# Minibinder variants against the transcriptional regulator MraZ

The binder covers one face of a helix near the C-terminus of MraZ from Sphingomonadales, along with the edge of a neighbouring strand. This surface runs from proline, alanine and phenylalanine side chains at one end of the helix to polar and charged ones at the other.

Target sequence: MKRDLFKGFAINAVDAKGRLSIPAGYRSTIETRSAVKEVTLSLRFEPNHIRAYDAYYNDFIYQQIERRFTPEQEAERAAALQREFGFVEPLPYDANGRIVLPAATREAAGIDRLACFLAFADYFEIWDPKALLASDRADPATVFHVRNLLKERGEAI

Starting binder, 63 residues in three helices: SPFTRSEFRENYLEFLRELDEADGGGGSEADSLAALASSMSDEQREALFNELWRQRQAYRAAQ

Here is the predicted structure of the unmutated complex.
């Protein structure tokens, strides 16, 4: 079947308890793909951010990794699996679409009071706004929106 | 407090100026972004502003 895609950009506040709303469009995609109100977070590094997806993406990416390697490439396959699945954390969202970012995940990703959501079709990413601006990850329109929002809030860039 | 459309346009024009200034910096990724910005006609720049404003209104409404 055709996969519903993650699309669009968003910026949401993270409250003092680490609560973060997942955008409604992203929740629609998650539930369409997996039928479960659960987002999986995968810590990524250099620069630190979160890759996020539905439970079906775990199954999908596992199948893609299986197709990439011959039986003779067992060590490479194992390394790819551990990299992809070694730092993942499934989190339910509540009826209002909020997750609670675990403190360790929030600290490792450098997420403080705001989170930017970037869509990449099969998955999305969650970034601290200043870390995103220091990277070359975002397209120019996204960079402008993030800078503009930070300026509205009186935050240093 | 949210920017008005006029304030948003001021920030947009400043962003375009910053992209033009970065074009002289010489980095290949920076050159790509600056080259895109410098290649737009005035009509394309106005269309981009209108689209950015639309996106701004959309994600503010979703908050």
């Amino acid at each position: 079947m055709k996969r519903d895609l993650f699309k669009g950009f968003a910026i949401n506040a993270v409250d003092a308890k680490g609560r973060l709303s997942i955008p409604a469009g992203y929740r629609s995609t998650i539930e369409t793909r997996s039928a479960v109100k659960e987002v999986t977070l995968s810590l990524r590094f250099e620069p630190n951010h979160i890759r996020a997806y539905d439970a079906y993406y775990n199954d999908f990416i596992y199948q893609q990794i299986e197709r990439r390697f011959t039986p003779e490439q067992e060590a490479e396959r194992a390394a790819a699996l551990q990299r992809e699945f070694g730092f993942v954390e499934p989190l339910p969202y509540d009826a209002n679409g909020r997750i609670v970012l675990p403190a360790a995940t929030r600290e490792a990703a450098g997420i403080d009071r705001l989170a930017c959501f970037l869509a990449f079709a099969d998955y999305f990413e969650i970034w601290d706004p200043k870390a995103l601006l220091a990277s070359d990850r975002a397209d120019p329109a996204t960079v402008f929106h993030v800078r503009n929002l930070l300026k509205e809030r009186g935050e240093a860039i | 407090s949210p920017f008005t459309r006029s304030e948003f346009r001021e920030n947009y024009l400043e962003f375009l100026r910053e992209l033009d200034e970065a074009d002289g910096g010489g980095g290949s990724e920076a050159d790509s972004l600056a080259a895109l910005a410098s290649s737009m006609s005035d009509e394309q720049r106005e269309a981009l502003f209108n689209e950015l404003w639309r996106q701004r209104q959309a994600y503010r409404a979703a908050q």

The structures and binding effects described here are a prediction model's presumably sensible estimates, and none has been measured.

At the start, binder F8, N11, Y12, F15 and L52 surround target F144. Binder E18 and R56 form salt bridges with target R147 and E152, respectively. Each variant is made from, and compared with, the parent sequence, meaning the best design up to that point.

1. F3R+E18Q+R56Y is predicted to be severely damaging. In the parent sequence, binder F3 lies against target N148, K151 and E152, while E18 and R56 supply the two salt bridges. The variant cannot be placed reliably on the target, plausibly because it gives up that ring and both charge pairs at once.

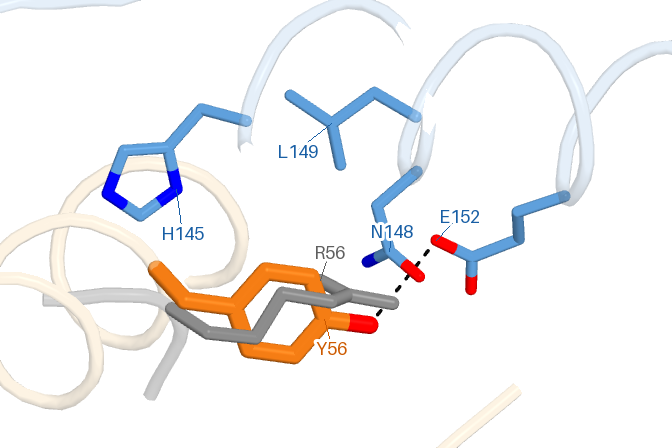
R56Y near target H145, N148, L149 and E152, with the old side chain gray, the new one orange and target residues blue. Each close-up shows one of several predicted models, with close polar atoms joined by dashes; only those that persist from model to model count as bonds in the text.

2. F3H+Q63W is expected to reduce affinity. Binder H3 keeps the backbone hydrogen bond and packing with target E152 but loses N148 and K151. At the binder's other end, Q63 only grazes target N12, whereas W63 rests on N12, P23 and F117. The added contact is not enough to make the pair useful.

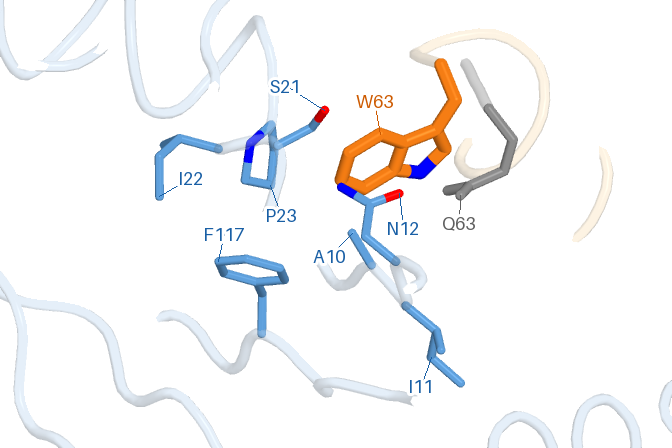
Q63W with nearby target residues including N12, P23 and F117.

3. The calculation disfavors F8Y+R56S. In helix 1, Y8 retains packing on target F144 and N148 and adds a hydrogen bond to H145, while binder L36 gains contact with target P140. In helix 3, the short S56 hardly reaches target H145 and forfeits the salt bridge to E152, which may outweigh those gains.

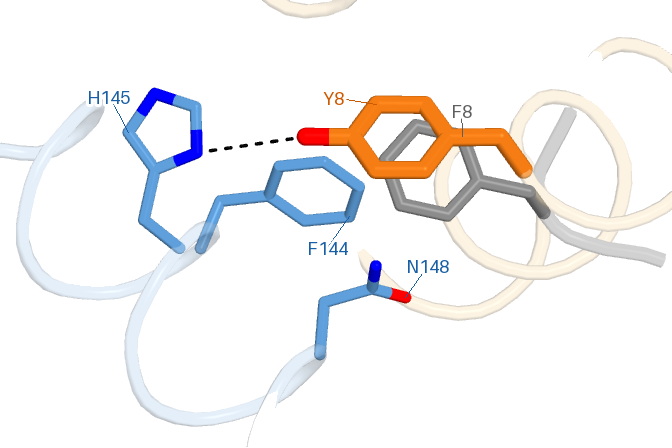
F8Y beside target F144, H145 and N148.

4. F8V+F15L+E29L is predicted to be strongly deleterious. Binder F8 and F15 normally both press on target F144, with F15 also covering P140, V143 and R147; binder E29 merely brushes target D136. No dependable binding mode emerges, perhaps because smaller aliphatic side chains cannot fill the space of the two rings.

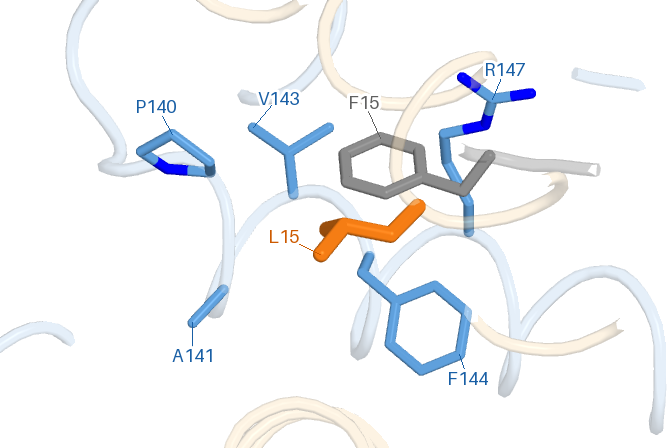
F15L, laid onto the earlier design's pose, near target P140, V143, F144 and R147.

5. Y59L is expected to enhance affinity and becomes the parent sequence. Both tyrosine and leucine at this helix 3 position lie against F9 on the target strand. Leucine may fit this hydrophobic spot more comfortably, but the contacts do not explain the gain.

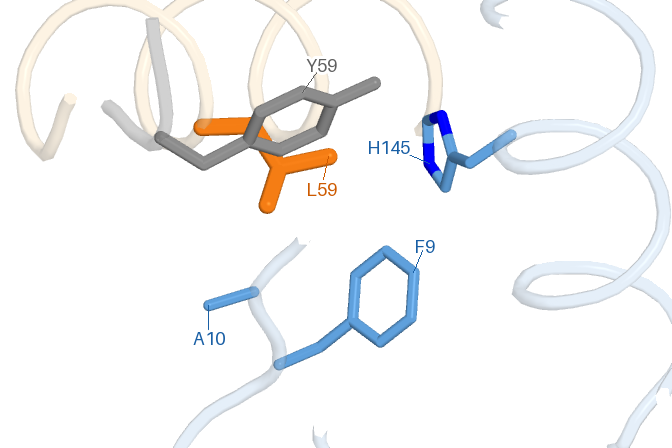
Y59L next to target F9, A10 and H145.

6. R56V is inferior by the score. Valine cannot form the salt bridge with target E152 and only skims H145. Binder R60 pairs with E152 instead, apparently without making up the loss. This single replacement suggests that position 56 needs more reach or polarity than valine offers.

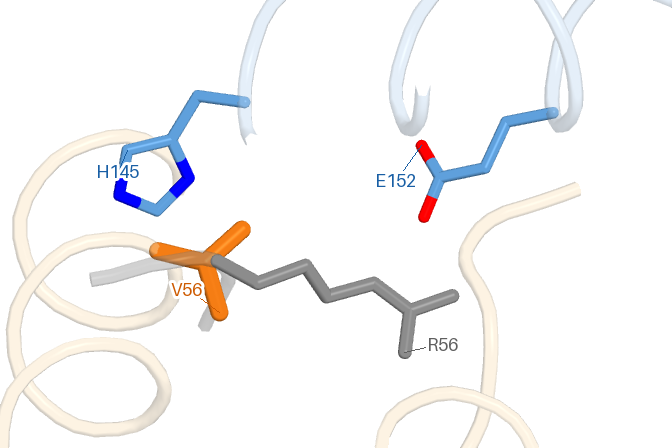
R56V with target H145 and E152.

7. For F3K+L52V, a large reduction in affinity is expected. The replacements remove the binder ring lying along target N148, K151 and E152, and shorten the leucine that meets target A141, F144 and H145. The variant's position on the target is uncertain, and either loss of hydrophobic surface could be responsible.

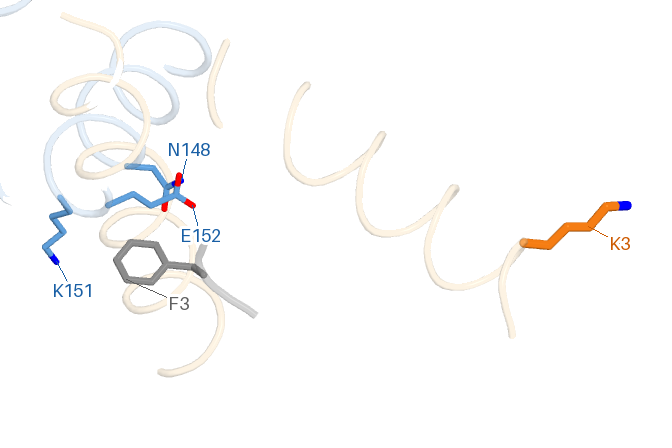
F3K, superimposed on the earlier design's pose, beside target N148, K151 and E152.

8. N11Y+L59A is heavily disfavored by the calculation. Binder N11 touches target F144 and hydrogen bonds to N148 and K151, while binder L59 covers target F9. The variant yields no trustworthy complex. Tyrosine may be too bulky for asparagine's polar niche, and alanine too short to reach the strand.

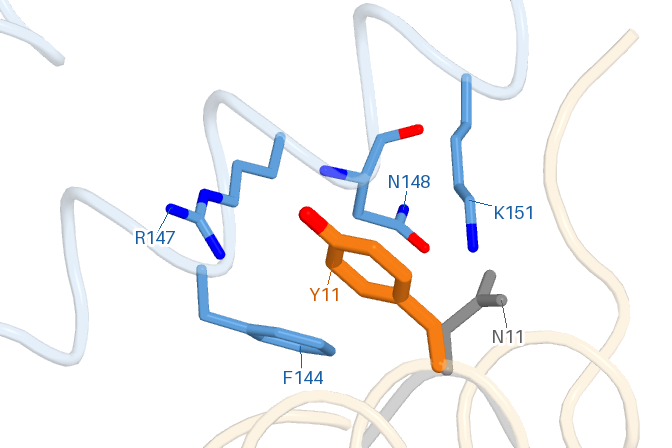
N11Y, placed on the earlier design's pose, near target F144, R147, N148 and K151.

9. Y12F+R56H is predicted to be beneficial, and both replacements enter the parent sequence. Binder H56 trades the salt bridge to target E152 for a hydrogen bond and packs against N148 and L149, while binder F12 has less contact with target F144 than Y12 does. Elsewhere, binder S1 gains a backbone hydrogen bond with target E152, and binder F15 and L59 pick up target P140 and L149, respectively. Binder E14 loses its salt bridge to target K151, and L52 its contact with target A141. Histidine's polar ring plausibly suits this mixed surface, though its effect cannot be separated from that of Y12F.

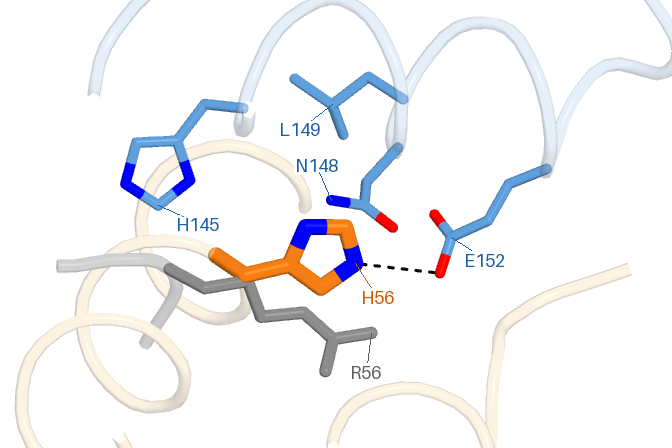
R56H among target H145, N148, L149 and E152.

10. By the score, F3Y+H56F is inferior. Both new rings keep their packing partners, but target E152 loses its hydrogen bonds to binder positions 1, 3 and 56. Phenylalanine has no polar side-chain atom to offer, and the result suggests that packing alone serves this end of the helix less well.

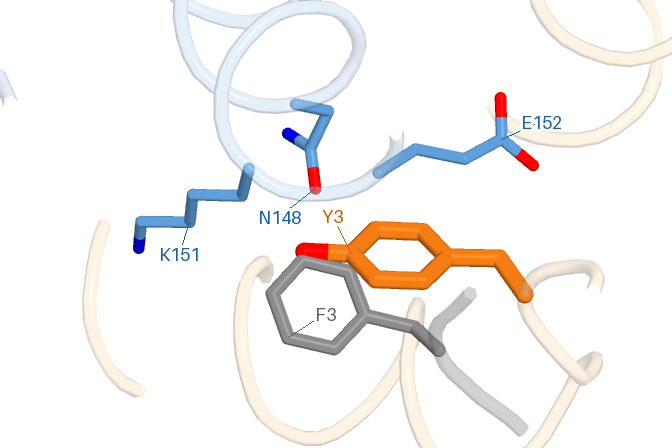
F3Y alongside target N148, K151 and E152.

11. L52I+H56Y is predicted to be damaging. The beta-branched I52 keeps target F144 but loses H145, and Y56 keeps target L149 and the hydrogen bond to E152 but loses N148. Binder S1 and F3 also release their backbone bonds to E152. New contacts from binder N11 to target K151, and from binder F15 to target V143 and R147, seem not to compensate.

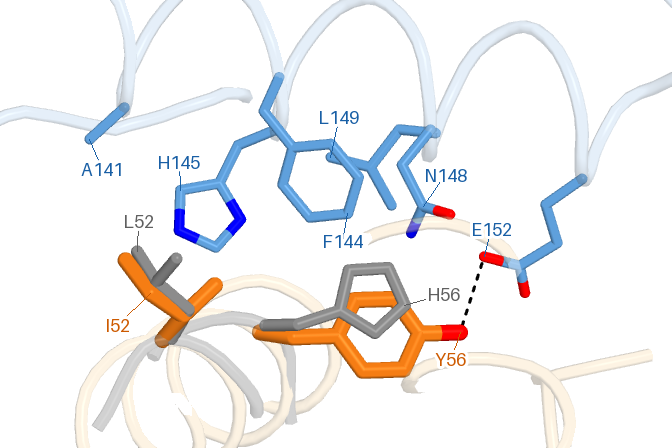
H56Y and L52I with target F144, H145, N148, L149 and E152.

12. R60K is predicted to be neutral, so the parent sequence keeps R60. Lysine preserves the salt bridge with target E152 and adds packing on L149 and E152. Either positive side chain appears adequate at this helix 3 position.

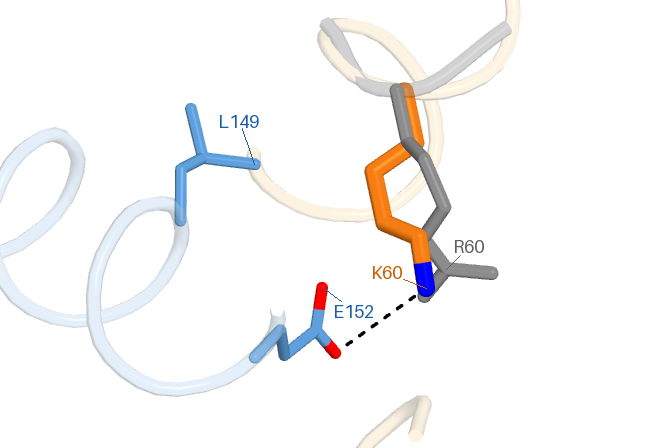
R60K near target L149 and E152.

13. F3K+F8R+L59S is far inferior by the score. In the parent sequence, these binder residues cover target N148, K151 and E152 (F3), F144 and N148 (F8), and F9, H145 and L149 (L59). With all three made charged or polar, the model finds no convincing placement, probably because too much hydrophobic packing is gone.

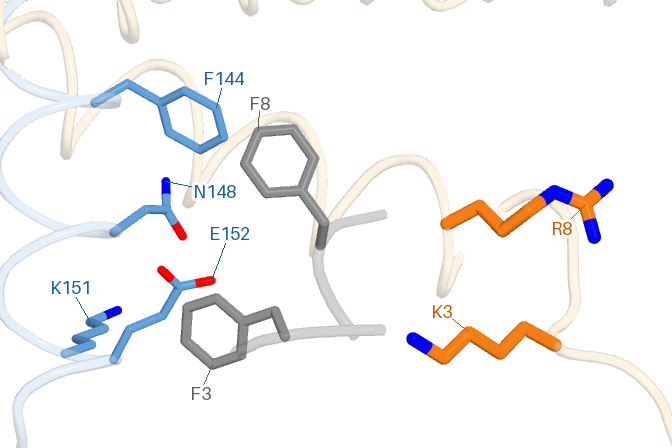
F3K and F8R, laid onto the earlier design's pose, with target F144, N148, K151 and E152.

14. F8L+D31P is expected to reduce affinity sharply. Binder F8 sits against target F144 and N148, whereas D31 in helix 2 has no lasting target contact. The variant's bound arrangement is unresolved. Leucine may underfill the ring's space, proline may disrupt helix 2, or both.

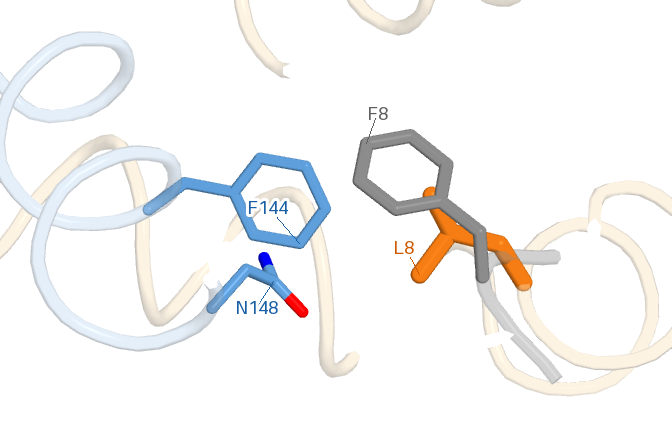
F8L, overlaid on the earlier design's pose, beside target F144 and N148.

15. F3L+D31S+L36E is predicted to be advantageous, and all three replacements join the parent sequence. Binder L3 loses target K151 but keeps packing on N148 and E152 and the backbone bond to E152. Positions 31 and 36 make no persistent target contact before or after. Binder N11 gains a hydrogen bond to target K151, and H56 gains packing on target E152. These adjustments may help, but no single replacement can be credited.

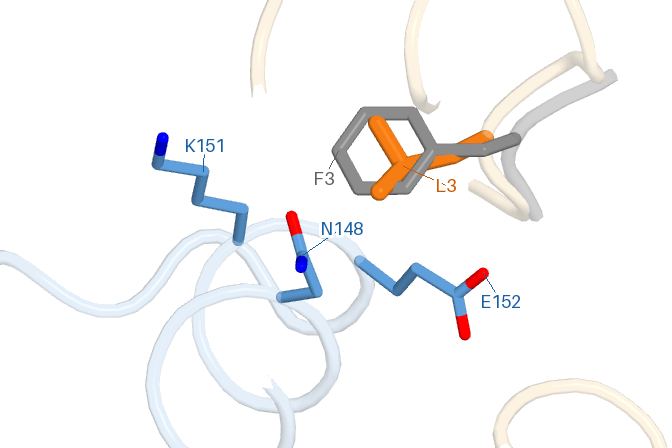
F3L next to target N148, K151 and E152.

16. S1K is predicted to be tolerated, with no clear gain, and is not carried forward. Serine and lysine make the same backbone-to-backbone hydrogen bond with target E152, which presumably explains why the side chain matters little.

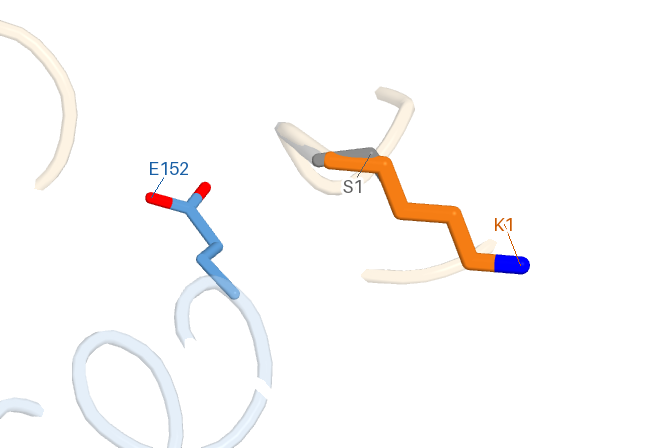
S1K beside target E152.

17. The calculation disfavors E18Y+Q63Y. Binder Y18 loses the salt bridge to target R147 and finds no stable substitute. Y63 exchanges a hydrogen bond to target R153 for packing on I11, N12 and L149. Binder F12 gains target F144, while N11 loses its bond to target K151. The polar links may be worth more than the added packing.

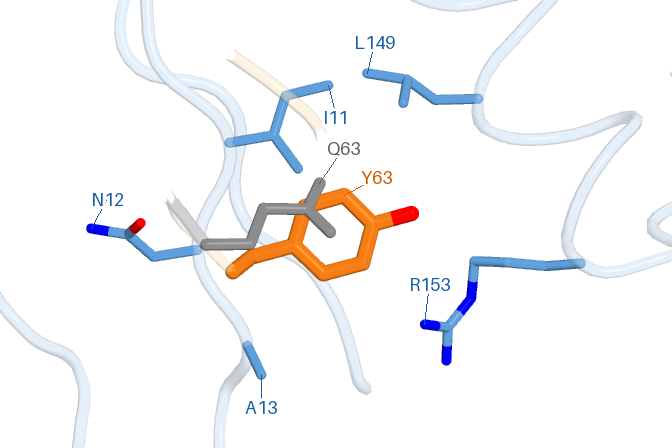
Q63Y near target I11, N12, L149 and R153.

18. F8V+F15K+L19F is predicted to be highly deleterious. Binder V8 keeps target F144 but loses N148, K15 abandons target P140 and F144 and brings its positive charge close to R147, and F19 loses leucine's contact with target P140. The salt bridge from binder E18 to target R147 disappears, as does H56 packing on target E152. Binder F12 and L33 gain target F144, and L52 gains target A141, but repulsion and lost packing probably dominate.

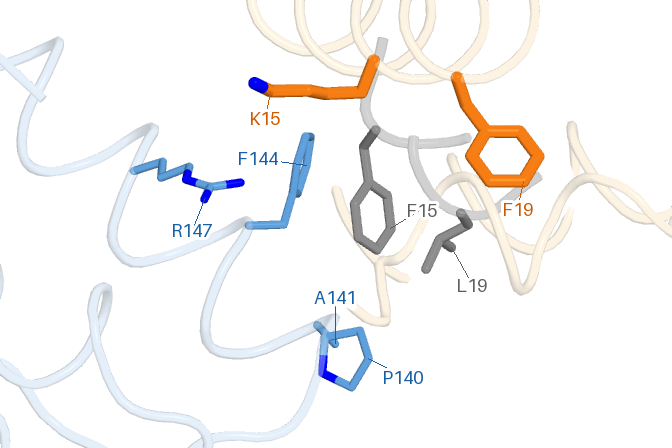
F15K and L19F with target P140, A141, F144 and R147.

The best design overall is variant 15, which carries F3L+Y12F+D31S+L36E+R56H+Y59L. It is far superior to the start by the score, and its interface is predicted with confidence.

Final sequence: SPLTRSEFRENFLEFLRELDEADGGGGSEASSLAAEASSMSDEQREALFNELWRQHQALRAAQ

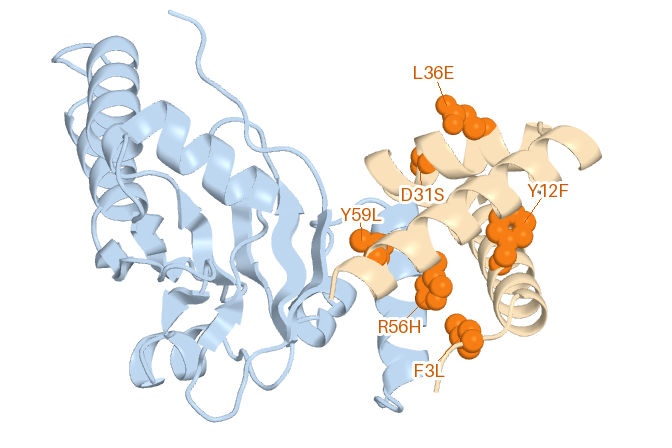
The whole final complex, with the target pale blue, the binder pale orange and side chains that differ from the start as orange spheres.

The predictions favor a hydrophobic cover over target P140 and F144, supplied by binder F8, F15, L19, L33 and L52, with leucine preferred to tyrosine at position 59 against target F9. Polar partners surround it: binder N11 for target N148 and K151, E18 for target R147, Q55 for target H145, and Q63 for target R153. Around target E152, the favored binder offers backbone hydrogen bonds from positions 1 and 3, a hydrophobic side chain at 3, a histidine that both packs and hydrogen bonds at 56, and a positive charge at 60.

The calculations disfavor variants that shrink the rings at binder positions 8 and 15, put positive charge at 3, 8 or 15, use beta-branched residues at 52 or short ones at 56, or trade polar links for large aromatics at 18 and 63. Except for valine at 56, these cautions come from combined replacements, so each position's share remains an inference.